Substitutions in a minibinder against 8-oxo-dGTP diphosphatase

The target is a bacterial 8-oxo-dGTP diphosphatase, with this sequence: MENGKLRICEEFEKLNIPHWIKPTPFLTVDGIVKIFAPEFKGIVLIKRKNPPLGFALPGGFVDYGENVENALKREMKEEINLDVKIEKLLGVYSNPNRDPRMHTASAVFVCSANALPKAGDDAKETFVFKLEDIPFKELVFDHSTILKDFISMI

The starting minibinder is: GKLRIIVEHDPERSSVSVIVERDPPDPNETDEEHARRYEENEREYLRALDELYAILREAKAAGNLREMAETVQAIPASLYAMYKDR

Co-folded model of the target and the binder:
């Protein structure tokens, strides 16, 4: 477990820092992107280059001044080069320990696209998995929980 | 690229800020070099955090609310700088 997040929490408690000074968690988005070409092929996962190493849903930080839907669409273009259709908000996943690097909360969307992820540097790190082939033991963050929730609802 | 986080502290003005510098990506970097660079960047982040913590500690002891707030605000910037890229 990386020490940066835990040290910050410990120092704030030790110093009794007033609540109005403390920062809020970072807001992120993640997409469960269903690929149809033309029938359902699976969902998109990326292979991370940085710790925590493993597979993750495509996503990223919400920029200041950006709403979560636009952040999701922007991140899907950046990470998997797809224009996605948002179908629904699956939920907000906010366990303080979900991200070992920092305190984050994620708004997770179910999305669809009618194309395979395109070739490029990011494409060699992008995979489409059938639901039965999802590598749950290699998922990082809380993405195994998120995908189990998704599967239970379909 | 190599990450540098420069903590600027002006006690006379009660100001604390962070300047973030990151070298361009090296297209010839091997996976092993990338992992080592990431570890070096993480050490740089932790060094900057230690410096910010020391400033915060002194500001709290002095009751300097402005310096406390500026120091605390610099922590998210350092986190973002280190971890924003996937």
């Amino acid at each position: 477990m990386e020490n940066g997040k835990l040290r910050i929490c410990e120092e704030f408690e030790k110093l009794n820092i007033p609540h109005w000074i403390k920062p809020t968690p970072f807001l992120t988005v993640d997409g469960i992107v269903k690929i149809f070409a033309p029938e359902f092929k699976g969902i998109v996962l990326i292979k991370r280059k940085n710790p925590p190493l493993g597979f993750a849903l495509p996503g990223g930080f919400v920029d200041y001044g950006e709403n979560v839907e636009n952040a999701l669409k922007r991140e899907m273009k950046e990470e998997i080069n797809l224009d996605v259709k948002i179908e629904k908000l699956l939920g907000v996943y906010s366990n303080p320990n979900r991200d070992p690097r920092m305190h984050t909360a994620s708004a997770v969307f179910v999305c669809s696209a009618n194309a395979l992820p395109k070739a490029g540097d990011d494409a060699k790190e992008t995979f489409v998995f059938k639901l039965e082939d999802i590598p749950f033991k290699e998922l990082v963050f809380d993405h195994s929980t998120i995908l189990k929730d998704f599967i239970s609802m379909i | 690229g190599k990450l540098r986080i420069i903590v600027e502290h002006d006690p006379e003005r009660s100001s604390v800020s962070v300047i973030v510098e990151r070298d361009p990506p090296d297209p010839n970097e091997t996976d092993e070099e990338h992992a080592r660079r990431y570890e070096e960047n993480e050490r740089e982040y932790l060094r900057a955090l230690d410096e910010l913590y020391a400033i915060l500690r002194e500001a709290k002891a002095a009751g300097n609310l402005r310096e406390m707030a500026e120091t605390v605000q610099a922590i998210p910037a350092s986190l973002y700088a280190m971890y924003k890229d996937r």

All structures and binding effects described here are inferred by computation, and none is measured.

Trial 1. L79R replaces a leucine in the binder's second helix that rests against the target's Ile8, Phe26 and Met102. Computed binding goes down sharply, and the variant cannot be placed on the target with confidence. A likely reason is that arginine brings a charge into a mostly nonpolar patch, close to the target's own positive Arg101.

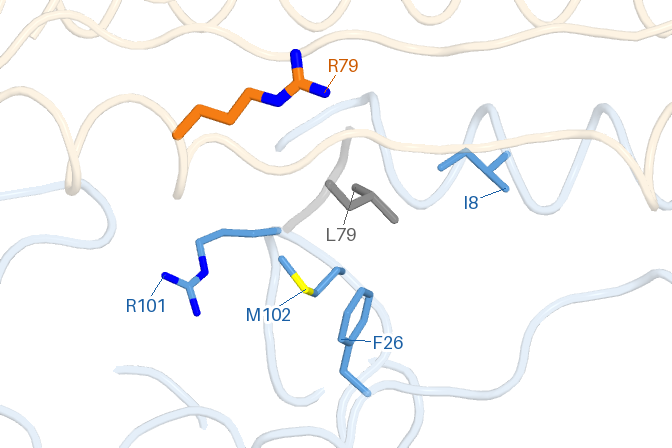
L79R, overlaid on the earlier design's pose, with the old side chain in gray, the new one in orange and the target's Ile8, Phe26, Arg101 and Met102 in blue. Here and below, any dashes link polar atoms that lie close in one sampled model; some don't hold up in repeat predictions, and the text doesn't count them.

Trial 2. L56Y changes a leucine in the binder's first helix that lies against the target's Leu15 and Ile17. The variant is inferior by the score, and its position on the target is uncertain. Leucine may simply fit these aliphatic neighbors better than a longer, rigid ring with a polar tip.

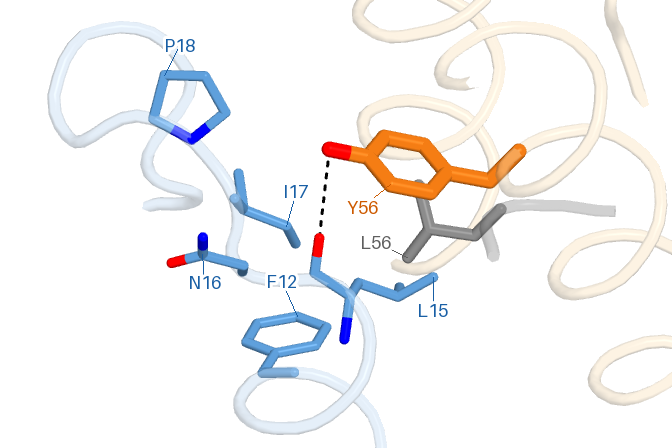
L56Y beside the target's Phe12, Leu15, Asn16, Ile17 and Pro18.

Trial 3. A69L enlarges a second-helix alanine that only grazes the target's Ile21. By the score, the result is far inferior, and no reliable complex emerges. A light contact need not mean spare room: alanine may be what lets this helix sit close to the target.

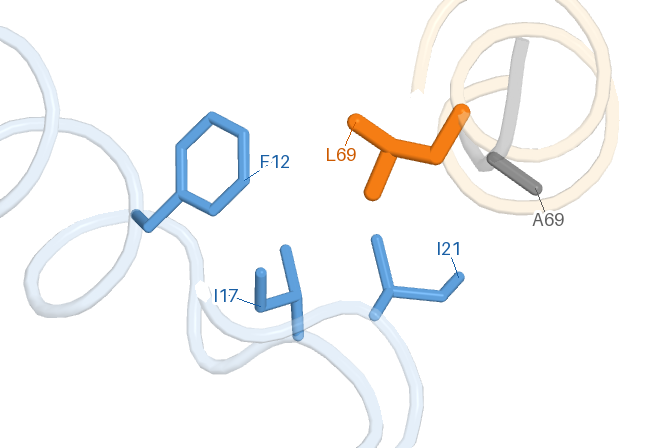
A69L near the target's Phe12, Ile17 and Ile21.

Trial 4. P76V swaps out a second-helix proline that meets the target's Pro23 and Phe26. Computed binding drops steeply, leaving no dependable binding geometry. Valine branches right next to the backbone, and bulk in that place may fit poorly between the helix and the target's rings.

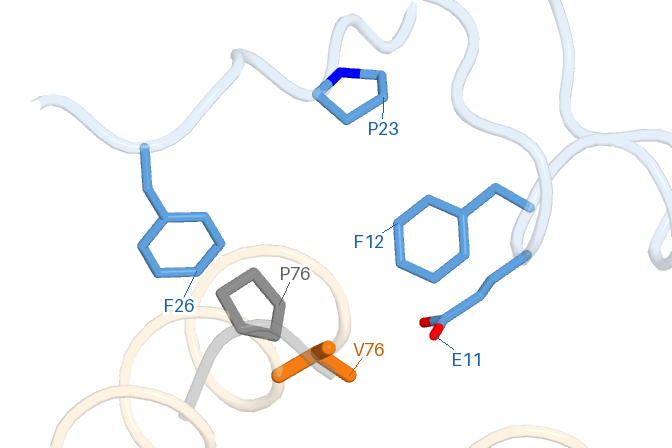
P76V with the target's Glu11, Phe12, Pro23 and Phe26.

Trial 5. Y53F and L79I come together. The binder's Tyr53, in the first helix, leans on the target's Glu11, while its Leu79 touches Ile8, Phe26 and Met102. Computed binding goes up, and this variant becomes the template, the design on which further substitutions are made. Phe53 reaches the target's Arg7 and Ile8 as well as Glu11, and Ile79 keeps the leucine's partners. The binder's Leu56 also picks up the target's Phe12, while its terminal Arg86 gives up hydrogen bonds to the target's backbone at Leu57 and Gly59. Closer nonpolar packing along the first helix may explain the gain, though neither substitution can be credited alone.

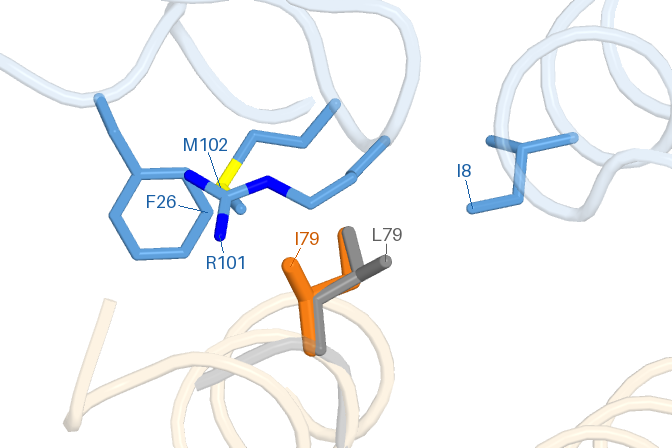
L79I among the target's Ile8, Phe26, Arg101 and Met102.

Trial 6. This trial combines L56A, I79E, K84I and R86A. The binder's Leu56 covers the target's Phe12, Leu15 and Ile17, and its Ile79 touches Ile8, Phe26 and Met102. In the binder's tail, Lys84 skims the target's Phe61 and Arg86 forms a salt bridge with Asp30. The combination is far inferior by the score, with no trustworthy placement. Lost packing at 56, a charge at 79 and the missing salt bridge are all plausible causes.

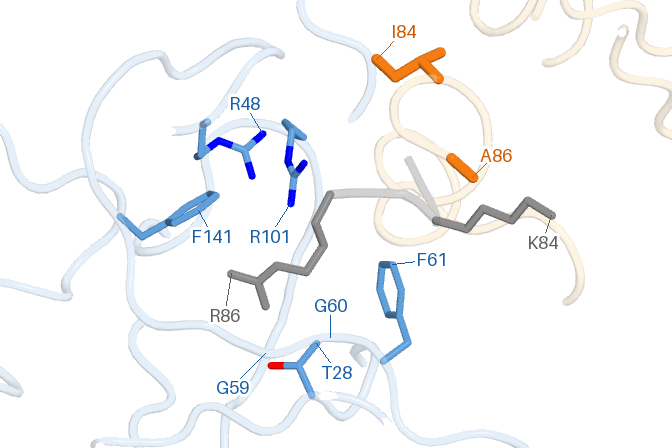
R86A and K84I, overlaid on the earlier design's pose, near the target's Thr28, Arg48, Gly59, Gly60, Phe61, Arg101 and Phe141.

Trial 7. H34R and P76Q alter a first-helix histidine that hydrogen-bonds to the target's Asn50 and the proline that, in this template, touches the target's Pro23. Computed binding is essentially unchanged, so the template stays. Arg34 loses the hydrogen bond and lies against the target's Lys49, a like charge, while Gln76 contacts both Pro23 and Phe26. A loss and a gain may cancel, or both may be small. Either way, position 76 can evidently do without proline.

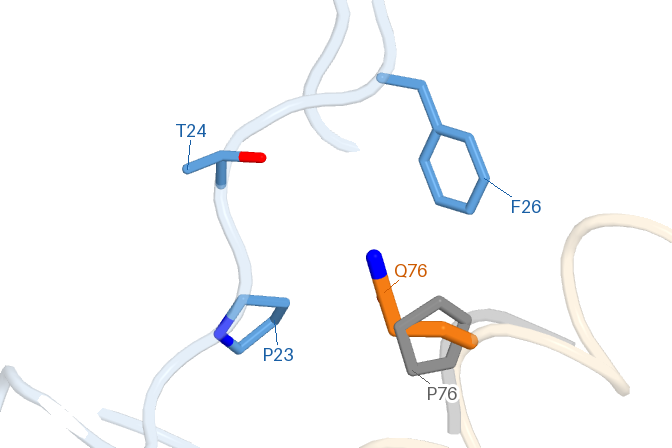
P76Q next to the target's Pro23, Thr24 and Phe26.

Trial 8. Y38E, Y45E, F53V and K84E are made at once. The binder's Tyr38 rests on the target's Asn50 and Pro51, and its Phe53 on Arg7, Ile8 and Glu11. Its Tyr45 brushes the target's Gly4 and Ile8, and its Lys84 brushes Phe61. Computed binding goes down heavily, and the model finds no convincing arrangement. Stripping three aromatic rings from the first helix probably removes too much contact surface, although the added negative charge could also matter.

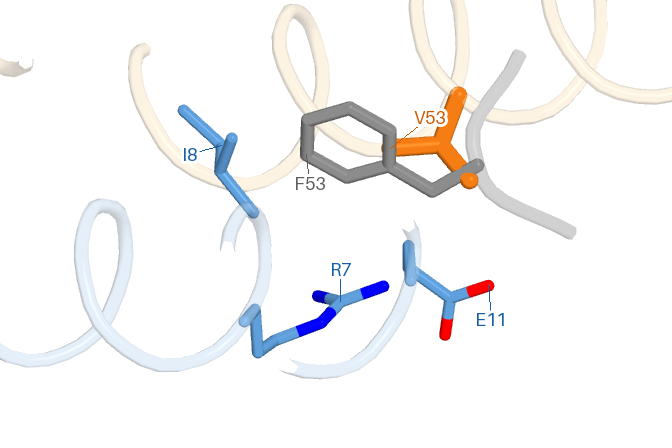
F53V by the target's Arg7, Ile8 and Glu11.

Trial 9. Y45F removes the hydroxyl from the binder's Tyr45, which makes only glancing contact with the target's Gly4 and Ile8. The score rates this variant inferior. Phe45 just reaches Gly4 and no longer Ile8, while the binder's Lys84 settles against the target's Phe61. Such small shifts do not clearly explain the loss, but the position may favor a side chain with more reach or a polar group.

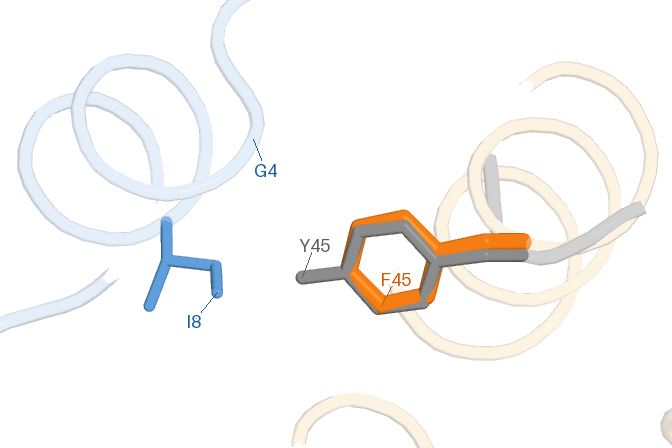
Y45F alongside the target's Gly4 and Ile8.

Trial 10. Y83W enlarges the ring of a tyrosine in the binder's tail that lies over the target's Arg101 and Met102. Computed binding goes down. Trp83 touches the same residues, so the contacts offer no explanation beyond showing that the extra bulk finds no new partner.

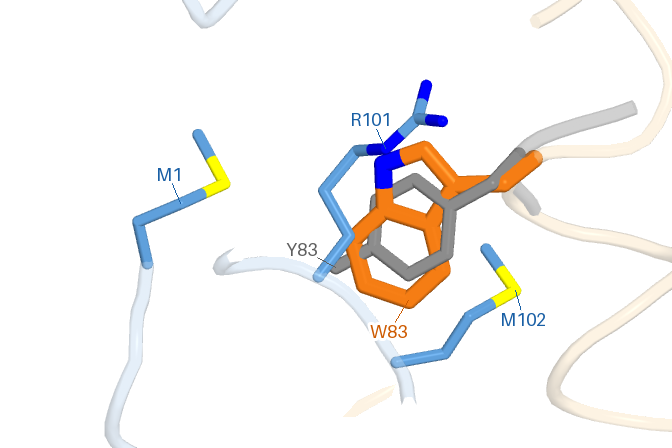
Y83W with the target's Met1, Arg101 and Met102.

Trial 11. V72Y replaces a second-helix valine nestled against the target's Phe12 and Ile21. The design is far inferior by the score. Yet Tyr72 keeps those neighbors, adds the target's Ile17, Lys22 and Pro23, and hydrogen-bonds to the backbone of Lys22. Meanwhile the binder's Pro76 loses the target's Pro23, and its Phe53 trades Arg7 for Phe12. The large ring may wedge the helix out of its seat, a reminder that more contacts at one residue need not improve the whole interface.

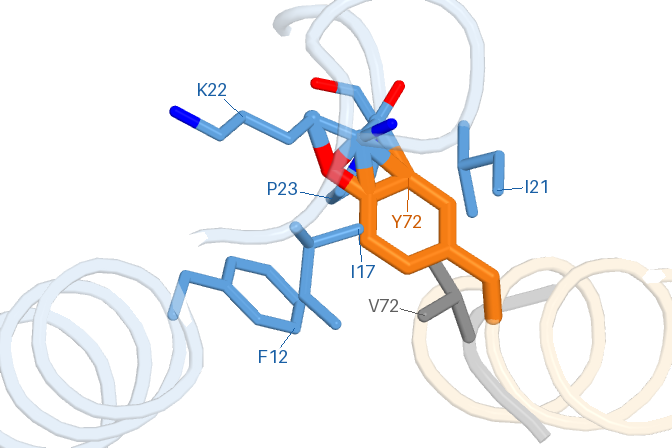
V72Y amid the target's Phe12, Ile17, Ile21, Lys22 and Pro23.

Trial 12. The substitutions are L49W, R57F, L65M and A69P. In the binder's first helix, Leu49 touches the target's Ile8, and Arg57 pairs with Glu11 and lies along Leu15. In the second, Leu65 meets the target's Trp20 and Ala69 lightly meets Ile21. There is a large fall in computed binding, and the complex is not predicted with confidence. Proline could distort the second helix and tryptophan could crowd the target's Ile8, but the effects cannot be separated.

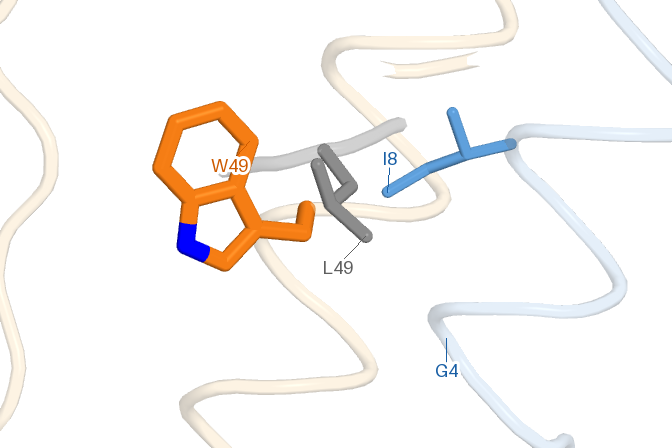
L49W, overlaid on the earlier design's pose, beside the target's Gly4 and Ile8.

Trial 13. Y38F, F53R, M68I and R86T span the binder. Its Tyr38 contacts the target's Asn50 and Pro51, its Phe53 contacts Arg7, Ile8 and Glu11, its Met68 contacts Ile21, and its Arg86 makes the salt bridge to Asp30. By the score this set is far inferior, and where it would sit is unclear. Threonine cannot replace the salt bridge, and arginine at 53 would put a positive charge near the target's Arg7. Either might contribute, as might the other two substitutions.

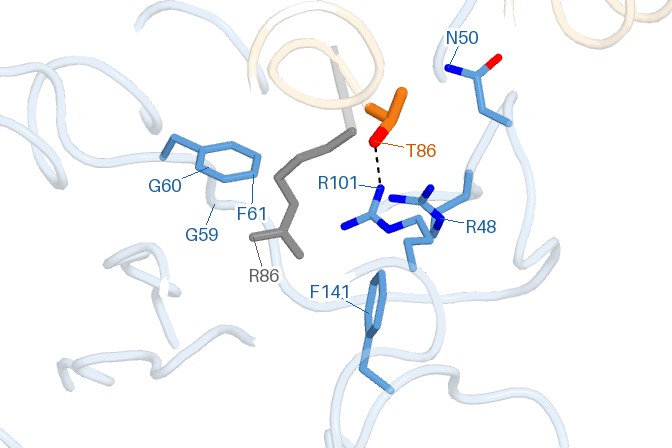
R86T near the target's Arg48, Asn50, Gly59, Gly60, Phe61, Arg101 and Phe141.

Trial 14. P76R, on its own, replaces the binder's proline next to the target's Pro23. The variant is superior by the score and becomes the template. Arg76 lies against the target's Phe26 and hydrogen-bonds to the backbone of Thr24, although the binder's Ile75 loses touch with the target's Ile8. Arginine, like glutamine and unlike valine, is slim near the backbone. That shape probably lets it slip past the target's rings and reach a polar partner beyond them.

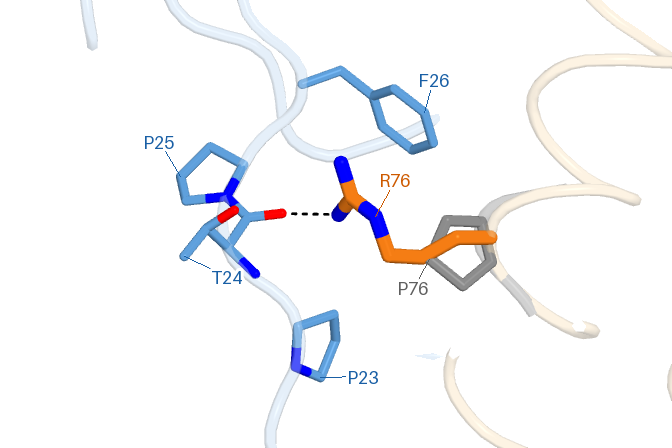
P76R beside the target's Pro23, Thr24, Pro25 and Phe26.

Trial 15. R57W changes the first-helix arginine that forms a salt bridge with the target's Glu11 and rests on Leu15. Computed binding holds about level, and the template keeps its arginine. Trp57 hydrogen-bonds to Glu11 and lies against the target's Lys14 and Leu15. Both side chains offer a hydrogen-bond donor and some nonpolar surface, which may be why they serve about equally.

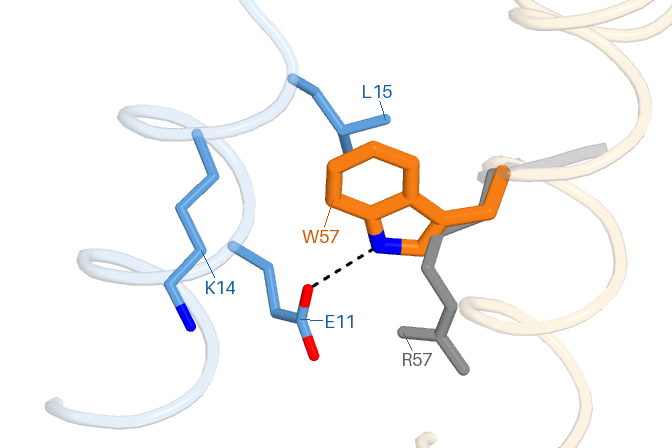
R57W with the target's Glu11, Lys14 and Leu15.

Trial 16. Y45W replaces the binder's Tyr45, which in this template scarcely reaches the target's Ile8. Computed binding goes up, and Trp45 is carried forward. Its ring rests on the target's Gly4, and nearby contacts shift: the binder's Leu46 and Phe53 now meet the target's Arg7, and its Ile75 regains Ile8. Glycine has no side chain, so a broad ring can lie close against the target's helix there. This would fit the order of tryptophan, then tyrosine, then phenylalanine at this position.

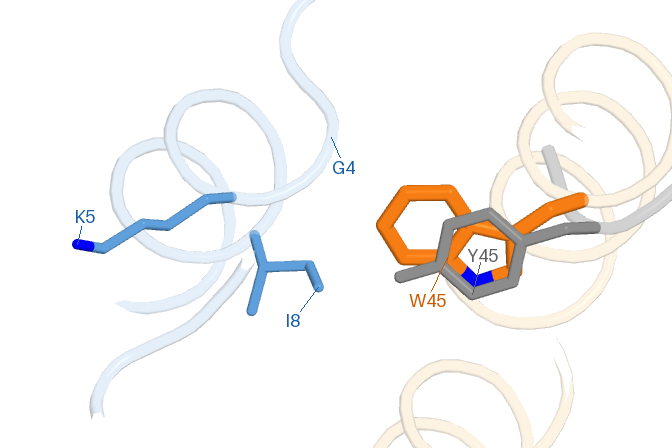
Y45W near the target's Gly4, Lys5 and Ile8.

Trial 17. D50N, F53L, I79Q and Y80R are introduced together. The binder's Asp50 has a salt bridge to the target's Arg7, and its Phe53 touches Arg7, Ile8 and Glu11. Its Ile79 meets the target's Ile8, Phe26 and Met102, and its Tyr80 meets Phe26 and Phe61. The result is superior by the score, and all four are kept. Asn50 holds Arg7 through a hydrogen bond, Leu53 retains only Glu11, and Arg80 lies against the same rings as the tyrosine. Gln79 stays on Met102 and hydrogen-bonds to the target's backbone at Arg101. That bond, made without bringing in a charge, may help, but no single substitution can claim the gain.

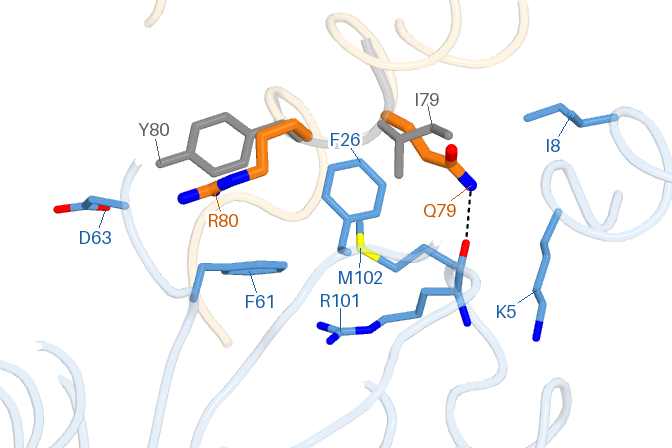
I79Q and Y80R with the target's Lys5, Ile8, Phe26, Phe61, Asp63, Arg101 and Met102.

The design from trial 17 is the best overall. It is far superior to the start by the score, has a confidently predicted interface, and differs by Y45W, D50N, Y53L, P76R, L79Q and Y80R. Its sequence is: GKLRIIVEHDPERSSVSVIVERDPPDPNETDEEHARRYEENEREWLRALNELLAILREAKAAGNLREMAETVQAIRASQRAMYKDR

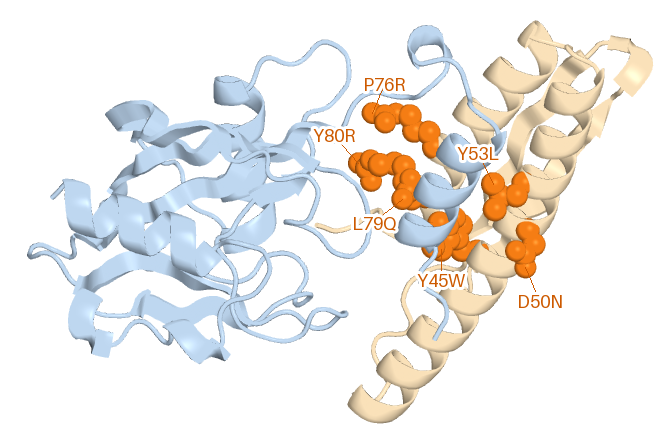
The whole final complex, with the target in pale blue, the binder in pale orange and the side chains that differ from the start as orange spheres.

Against this target, the predictions favor closely fitted nonpolar side chains over Ile8, Phe12, Leu15, Ile17 and Ile21. The binder supplies these with Leu49, Leu56, Met68, Val72 and Ile75, while Ala69 stays small. Tyrosine at 56 or 72 and leucine at 69 are to be avoided. Extra size is favored at 45, where tryptophan covers the target's Gly4. Position 53 carries phenylalanine or leucine in the improved designs, and 57 accepts arginine or tryptophan opposite the target's Glu11.

Around the target's Phe26, the predictions favor long side chains that combine packing with a hydrogen bond to the target's backbone. Arginine suits binder position 76, where valine fares badly. Position 79 appears to need an uncharged residue, with glutamine in the best design, and Arg80 lies across the target's Phe26 and Phe61. In the tail, tyrosine is preferred to tryptophan at 83. The binder's Tyr38, on the target's Asn50 and Pro51, and its Arg86, paired with Asp30, also look worth keeping, although they were only ever replaced alongside other substitutions.